A Minibinder for a Bacterial ArsR Family Transcriptional Regulator

The starting design is a helical minibinder of 86 residues that rests its first, third and fourth helices against a bacterial ArsR family transcriptional regulator.

Target sequence: MNQQNLSDPEDETPGDQDDILITGDEDIDRAARSLKAMSHPLRLKILCTLGSSEVSVQEIVEHVGTSQSNISQHLAILRDKGILSARKDANRVYYRVGDPRTLRLIGMMREVFCTM

Starting design: SPDESDEEVAGLWPFLAPRLIRRLRRRGTRTAQRLARVLERIDRRGTPDDKLRAIVVALAFLYNMRRGRDRRRSRRAVNRFARLFD

Binder helix 1 runs past the target's Lys36, Ser39 and Arg43 and on to its Phe113. Helix 3 covers a largely nonpolar surface that includes the target's Ile28, Ala32, Leu35, Met108 and Val112, while helix 4 reaches the target's Thr23 and Asp25. All structures and outcomes described here are computed, and none has been measured experimentally. Each step alters the binder and is compared with the baseline, the best design up to that point.

Step 1. D49W replaces a helix 3 aspartate that only grazes the target's Lys36. With D49W, the predicted interaction is undisturbed. The tryptophan lies against the target's Asp29, Ala32 and Arg33, but the binder shifts, and its Arg53 loses a salt bridge to Asp29. Gains and losses probably cancel, and the baseline stands.

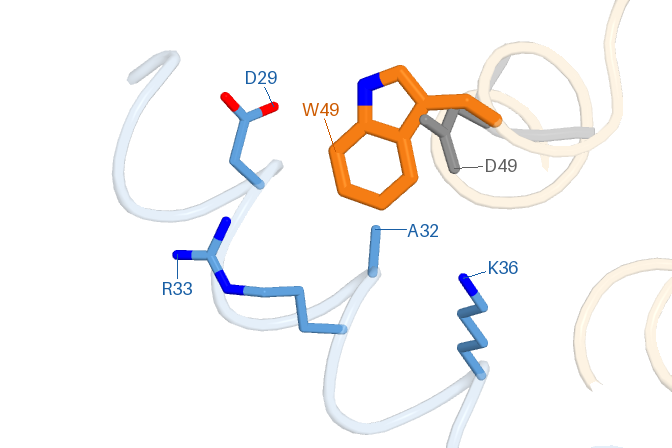
D49W beside the target's Asp29, Ala32, Arg33 and Lys36, with the old side chain in gray, the new one in orange and target residues in blue. Dashes in these pictures mark polar contacts in a single prediction; the text follows the consensus of the predictions, so the two can differ.

Step 2. R72Y changes a helix 4 arginine that makes marginal contact with the target's Asp11. The predicted effect is neutral for binding. The binder moves somewhat, and the tyrosine finds no lasting partner. The arginine seems to have contributed little, and the change is not kept.

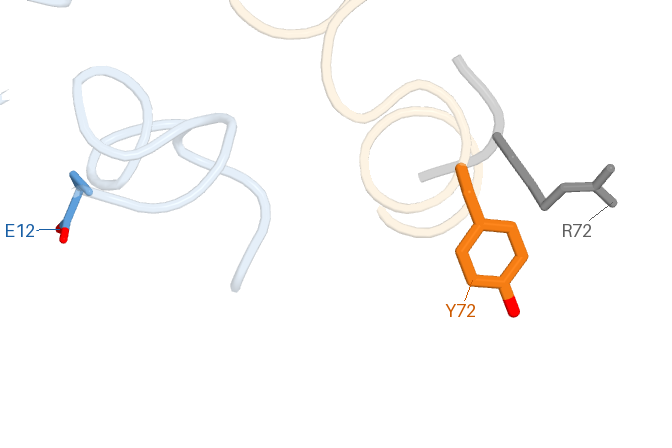
R72Y with the target's Glu12.

Step 3. L16A shortens a helix 1 leucine that rests against the target's Phe113. Predicted binding improves. The alanine still touches Phe113, and the binder resettles so that its Phe15 reaches the same ring. A smaller side chain probably makes room for this arrangement. L16A enters the baseline.

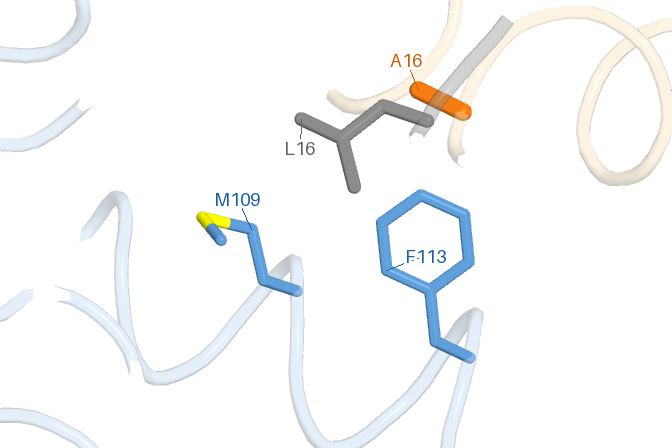
L16A with the target's Met109 and Phe113.

Step 4. L12V+Y63H alters a helix 1 leucine touching the target's Leu35 and a helix 3 tyrosine that hydrogen-bonds to the target's Arg104 and lies along Met108 and Glu111. Binding is expected to stay much the same. The valine meets the target's Ser39, His40 and Leu44, while the histidine retains Met108 and hydrogen-bonds to Glu111. These contacts may compensate for those lost. Neither change is kept.

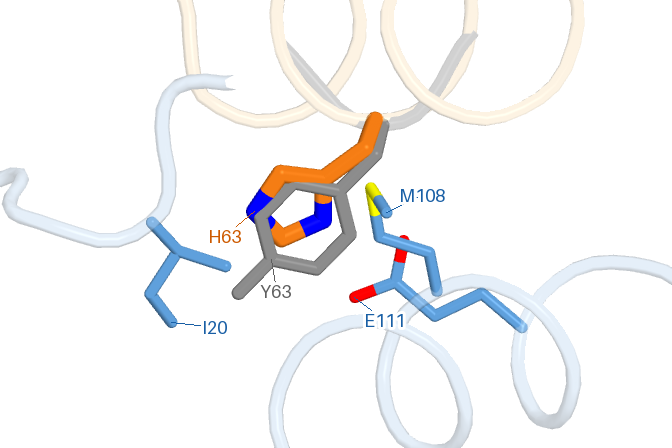
Y63H with the target's Ile20, Met108 and Glu111, the old binder superimposed on the new pose.

Step 5. A60V+Y63H pairs the same tyrosine replacement with enlargement of a helix 3 alanine that touches the target's Ile22 and Met108. The modelled interaction is undisturbed by the pair. The valine has the same partners as the alanine, so its extra bulk appears to add little, and the histidine keeps only Met108. The baseline stands.

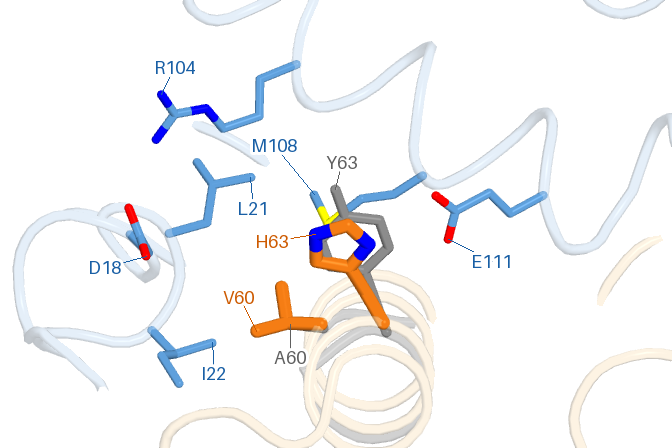
A60V+Y63H among the target's Leu21, Ile22, Arg104, Met108 and Glu111.

Step 6. V56I+A60Q enlarges that alanine again, along with a helix 3 valine seated against the target's Ile28, Ala31 and Ala32. The predicted effect is unfavorable. The isoleucine keeps Ala31 but otherwise turns to the target's Ile22, Leu35 and Leu105. The glutamine leaves Met108, touches Leu21 and hydrogen-bonds to the Ile22 backbone. Added bulk may disturb the seating of helix 3, though neither change can be singled out. Both are dropped.

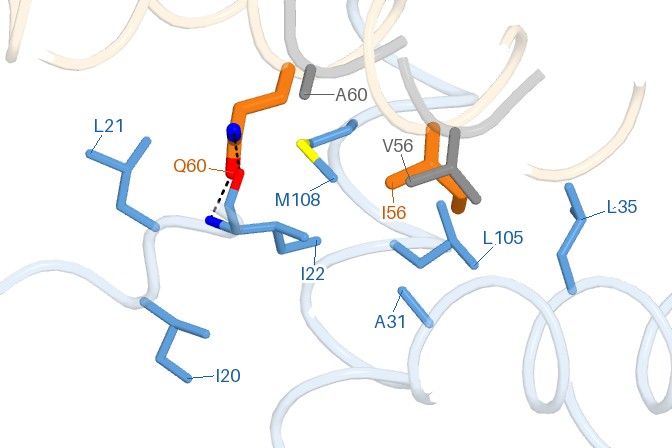
V56I+A60Q among the target's Leu21, Ile22, Ala31, Leu35, Leu105 and Met108.

Step 7. S5D places a negative charge on helix 1, where serine touches the target's Lys36. In the prediction, binding holds. The aspartate also touches the lysine but forms no salt bridge with it, which may explain why the charge brings no benefit. Serine stays.

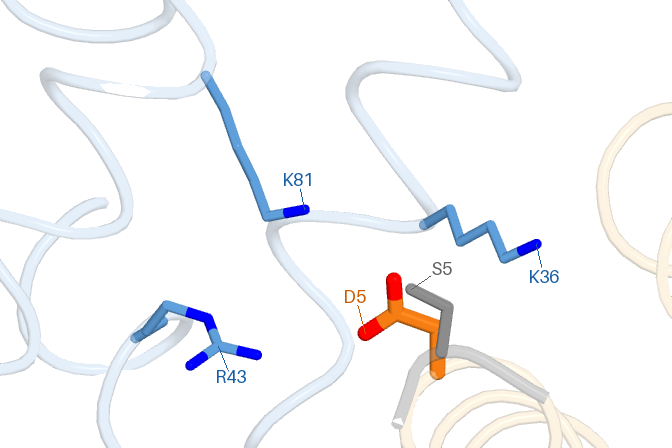
S5D with the target's Lys36, Arg43 and Lys81.

Step 8. L12V+R23F changes the leucine beside the target's Leu35 and a helix 1 arginine that touches the target's Val112 and Met116 and hydrogen-bonds to the Val112 backbone. Much weaker binding is predicted. The valine contacts only Ser39, and the phenylalanine only Met116. Since L12V is tolerated in step 4, suspicion falls on the rigid ring that replaces a flexible cation, but R23F is not tested alone. The pair is discarded.

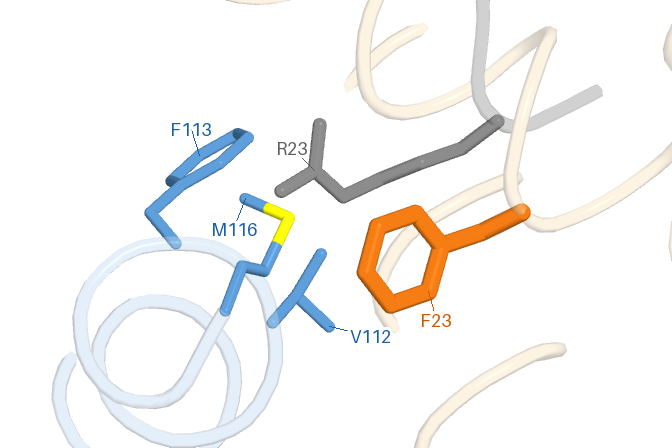
R23F with the target's Val112, Phe113 and Met116.

Step 9. L12I+Y63L replaces the same leucine, together with the tyrosine that spans the target's Arg104, Met108 and Glu111. The pair undermines the predicted interaction. The isoleucine moves from the target's Leu35 to Ser39 and Leu44, while the new leucine makes no persistent contact. Losing the polar ring at binder position 63 is a plausible cause, although the isoleucine may contribute. The baseline stands.

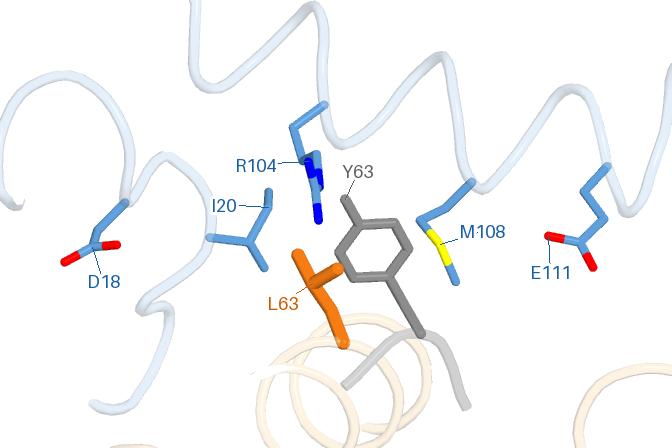
Y63L with the target's Ile20, Arg104, Met108 and Glu111.

Step 10. R23K changes the arginine that touches the target's Met116 and bonds to the Val112 backbone. The computed effect on binding is neutral. Lysine keeps contact with Val112 but gives up Met116 and the hydrogen bond. That bond therefore seems dispensable, and a long, flexible cation may be enough. Arginine is retained.

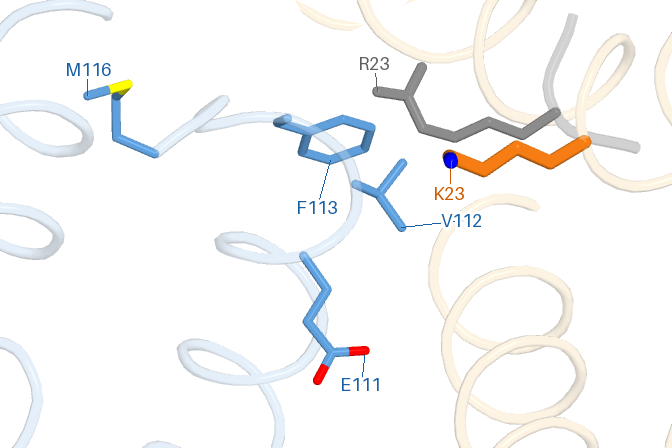
R23K with the target's Glu111, Val112, Phe113 and Met116.

Step 11. R80L replaces a helix 4 arginine that hydrogen-bonds to the target's Thr23 backbone and forms a salt bridge with Asp25. Predicted binding worsens. Leucine can make neither bond and has no stable partner, so helix 4 probably loses an anchor. The binder's Arg67 also comes near the target's like-charged Arg104. The change is dropped.

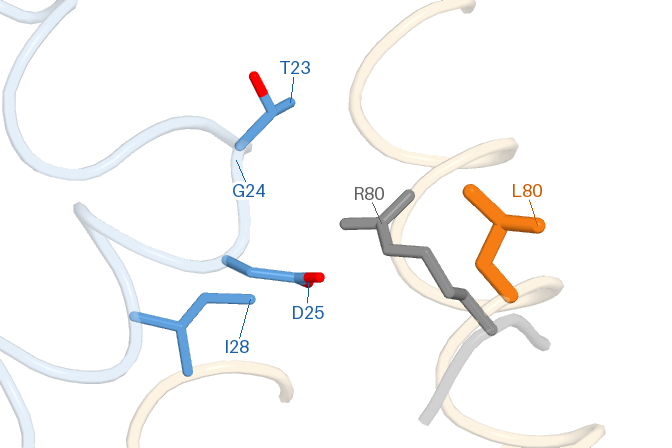
R80L with the target's Thr23, Gly24, Asp25 and Ile28.

Step 12. V9M+L12F enlarges two helix 1 residues, a valine that skims the target's Lys36 and Ser39 and the leucine that touches Leu35. Better binding is expected. The methionine only brushes Ser39, whereas the phenylalanine spans the target's Leu35, Ser39 and Phe113, and the binder's Phe15 gains the target's Leu44. Fuller nonpolar packing may outweigh the loss of the hydrogen bond from binder Arg23, though this step cannot divide the credit. Both changes enter the baseline.

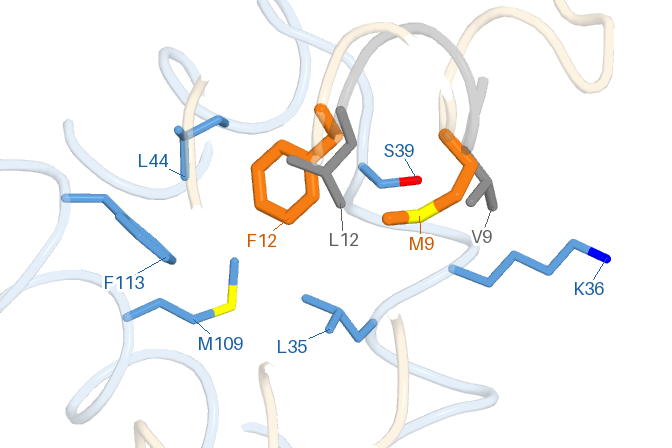
V9M+L12F among the target's Leu35, Lys36, Ser39, Leu44, Met109 and Phe113.

Step 13. Y63H now appears alone, replacing the tyrosine that lies against the target's Arg104, Met108 and Glu111. The change leaves the predicted interaction undisturbed. Histidine retains Met108 and hydrogen-bonds to Glu111, suggesting that a smaller polar ring can do similar work. With nothing gained, tyrosine stays.

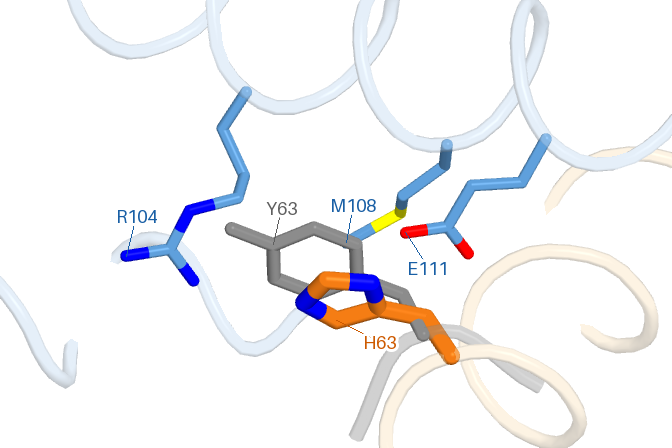
Y63H with the target's Arg104, Met108 and Glu111.

Step 14. A16D+R80M changes the alanine against the target's Phe113 and the arginine bonded to the target's Thr23 and Asp25. The predicted effect is strongly unfavorable. No reliable binding arrangement emerges, so new contacts cannot be assigned. A carboxylate beside a nonpolar ring is likely to be costly, and methionine cannot replace the arginine's bonds, but their shares are unknown. Neither is kept.

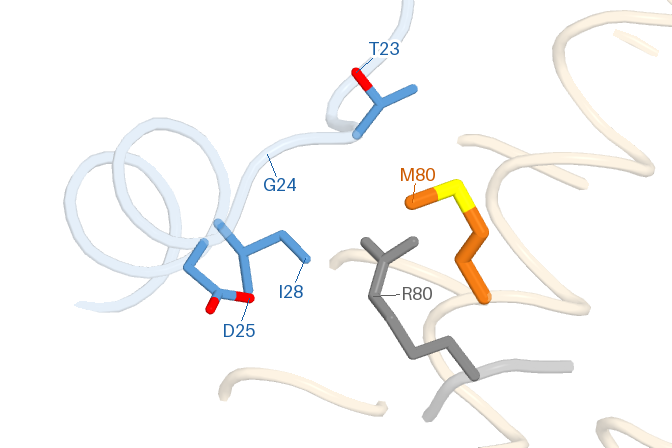
R80M with the target's Thr23, Gly24, Asp25 and Ile28.

Step 15. L52A trims a helix 3 leucine that touches the target's Leu35 and Lys36. Binding is predicted to improve. The alanine fits against Ala32 and Lys36. Elsewhere, the binder's Ser5 regains Lys36, its Asp49 forms a salt bridge with that lysine, and its Asn64 hydrogen-bonds to the target's Leu21 backbone. Less bulk probably lets the helices fit more snugly. L52A joins the baseline.

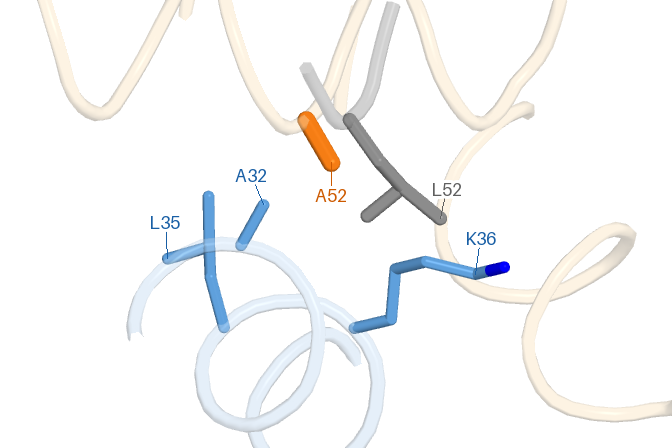
L52A with the target's Ala32, Leu35 and Lys36.

Step 16. A52G removes the methyl group that now touches the target's Ala32 and Lys36. Weaker binding is expected. Glycine makes only faint contact with Ala32 and Leu35, and a new salt bridge from binder Glu4 to target Arg43 does not make up the difference. The site seems to need a small side chain, and glycine may also loosen the helix. Alanine stays.

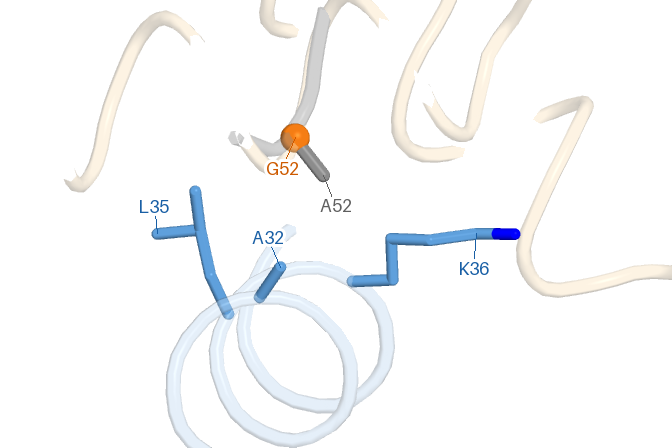
A52G with the target's Ala32, Leu35 and Lys36.

Step 17. D49H replaces the aspartate now paired with the target's Lys36. The modelled interaction is undisturbed. Histidine hydrogen-bonds to the target's Asp29 instead, and the binder's Asn64 loses its bond to the target's Leu21. As in step 1, position 49 appears able to exchange partners at little cost. The baseline stands.

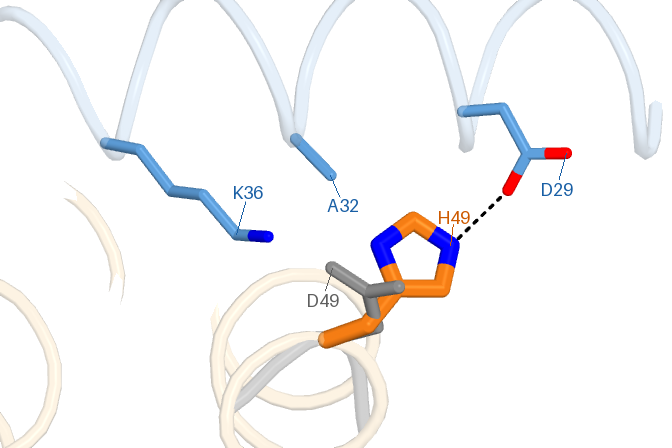
D49H with the target's Asp29, Ala32 and Lys36.

Step 18. D70K reverses the charge of a binder loop residue that touches the target's Leu21 and hydrogen-bonds through its backbone to the like-charged Asp11. The predicted effect is neutral. Lysine keeps Leu21 and trades Asp11 for a salt bridge with the target's Glu12. The charges match better, so the contacts do not explain the lack of gain. The change is not kept.

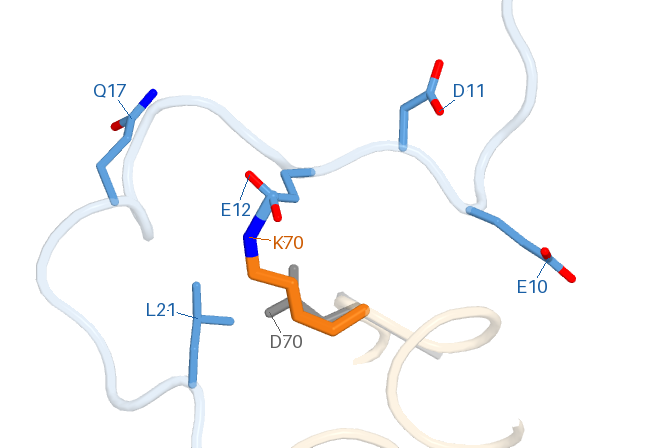
D70K with the target's Glu10, Asp11, Glu12, Gln17 and Leu21.

Step 19. F12L restores the original leucine where phenylalanine touches the target's Ser39 and Phe113. Predicted binding worsens. Leucine meets Leu35 and Ser39 but misses Phe113. The binder's Ile55 also loses Phe113, and its Val56 loses the target's Leu35. This reversal isolates position 12 and supports the aromatic ring's part in the gain at step 12. Phenylalanine stays.

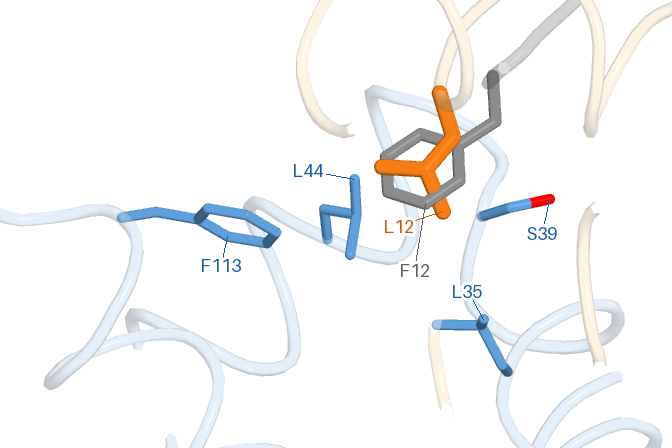
F12L with the target's Leu35, Ser39, Leu44 and Phe113.

The best design overall comes from step 15 and carries V9M+L12F+L16A+L52A. Its interface is modelled with confidence, and it is predicted to bind far better than the starting design.

Final design: SPDESDEEMAGFWPFAAPRLIRRLRRRGTRTAQRLARVLERIDRRGTPDDKARAIVVALAFLYNMRRGRDRRRSRRAVNRFARLFD

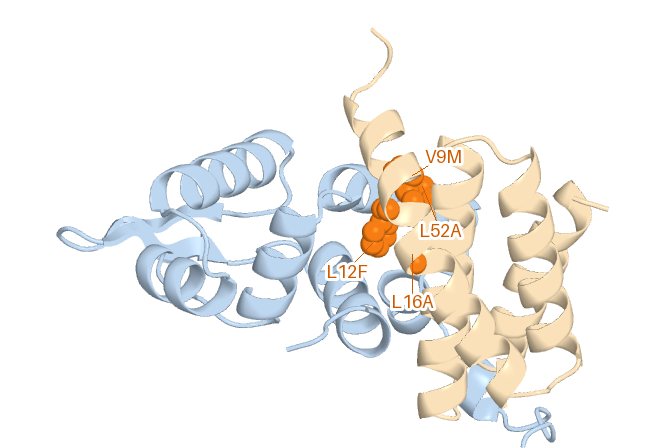
The final complex, with the target in pale blue, the binder in pale orange and the side chains that differ from the start as orange spheres.

On this target, the predictions favor a closely fitted nonpolar core. The target's Phe113 is its focus, contacted by the binder's Phe12, Phe15, Ala16, Arg19, Leu20, Ile55 and Leu59. Binder position 12 does best with an aromatic ring, while alanine is preferred to leucine at 16 and 52. Val56 covers the target's Ile28, Ala31, Ala32 and Leu35, and Ala60 meets Met108. Met9 is carried along without a demonstrated benefit of its own.

Around that core, the predictions favor arginine at binder position 80 for the target's Thr23 and Asp25, tyrosine or histidine at 63 for Met108 and Glu111, and arginine or lysine at 23 for Val112. Binder positions 5, 49, 70 and 72 tolerate the replacements tried but gain nothing from them.

The clearest changes to avoid are leucine at 80, glycine at 52 and a return to leucine at 12, each of which weakens predicted binding alone. Aspartate at 16, phenylalanine at 23, leucine at 63, methionine at 80, and isoleucine at 56 with glutamine at 60 also call for caution, though their predicted losses are seen only in paired changes.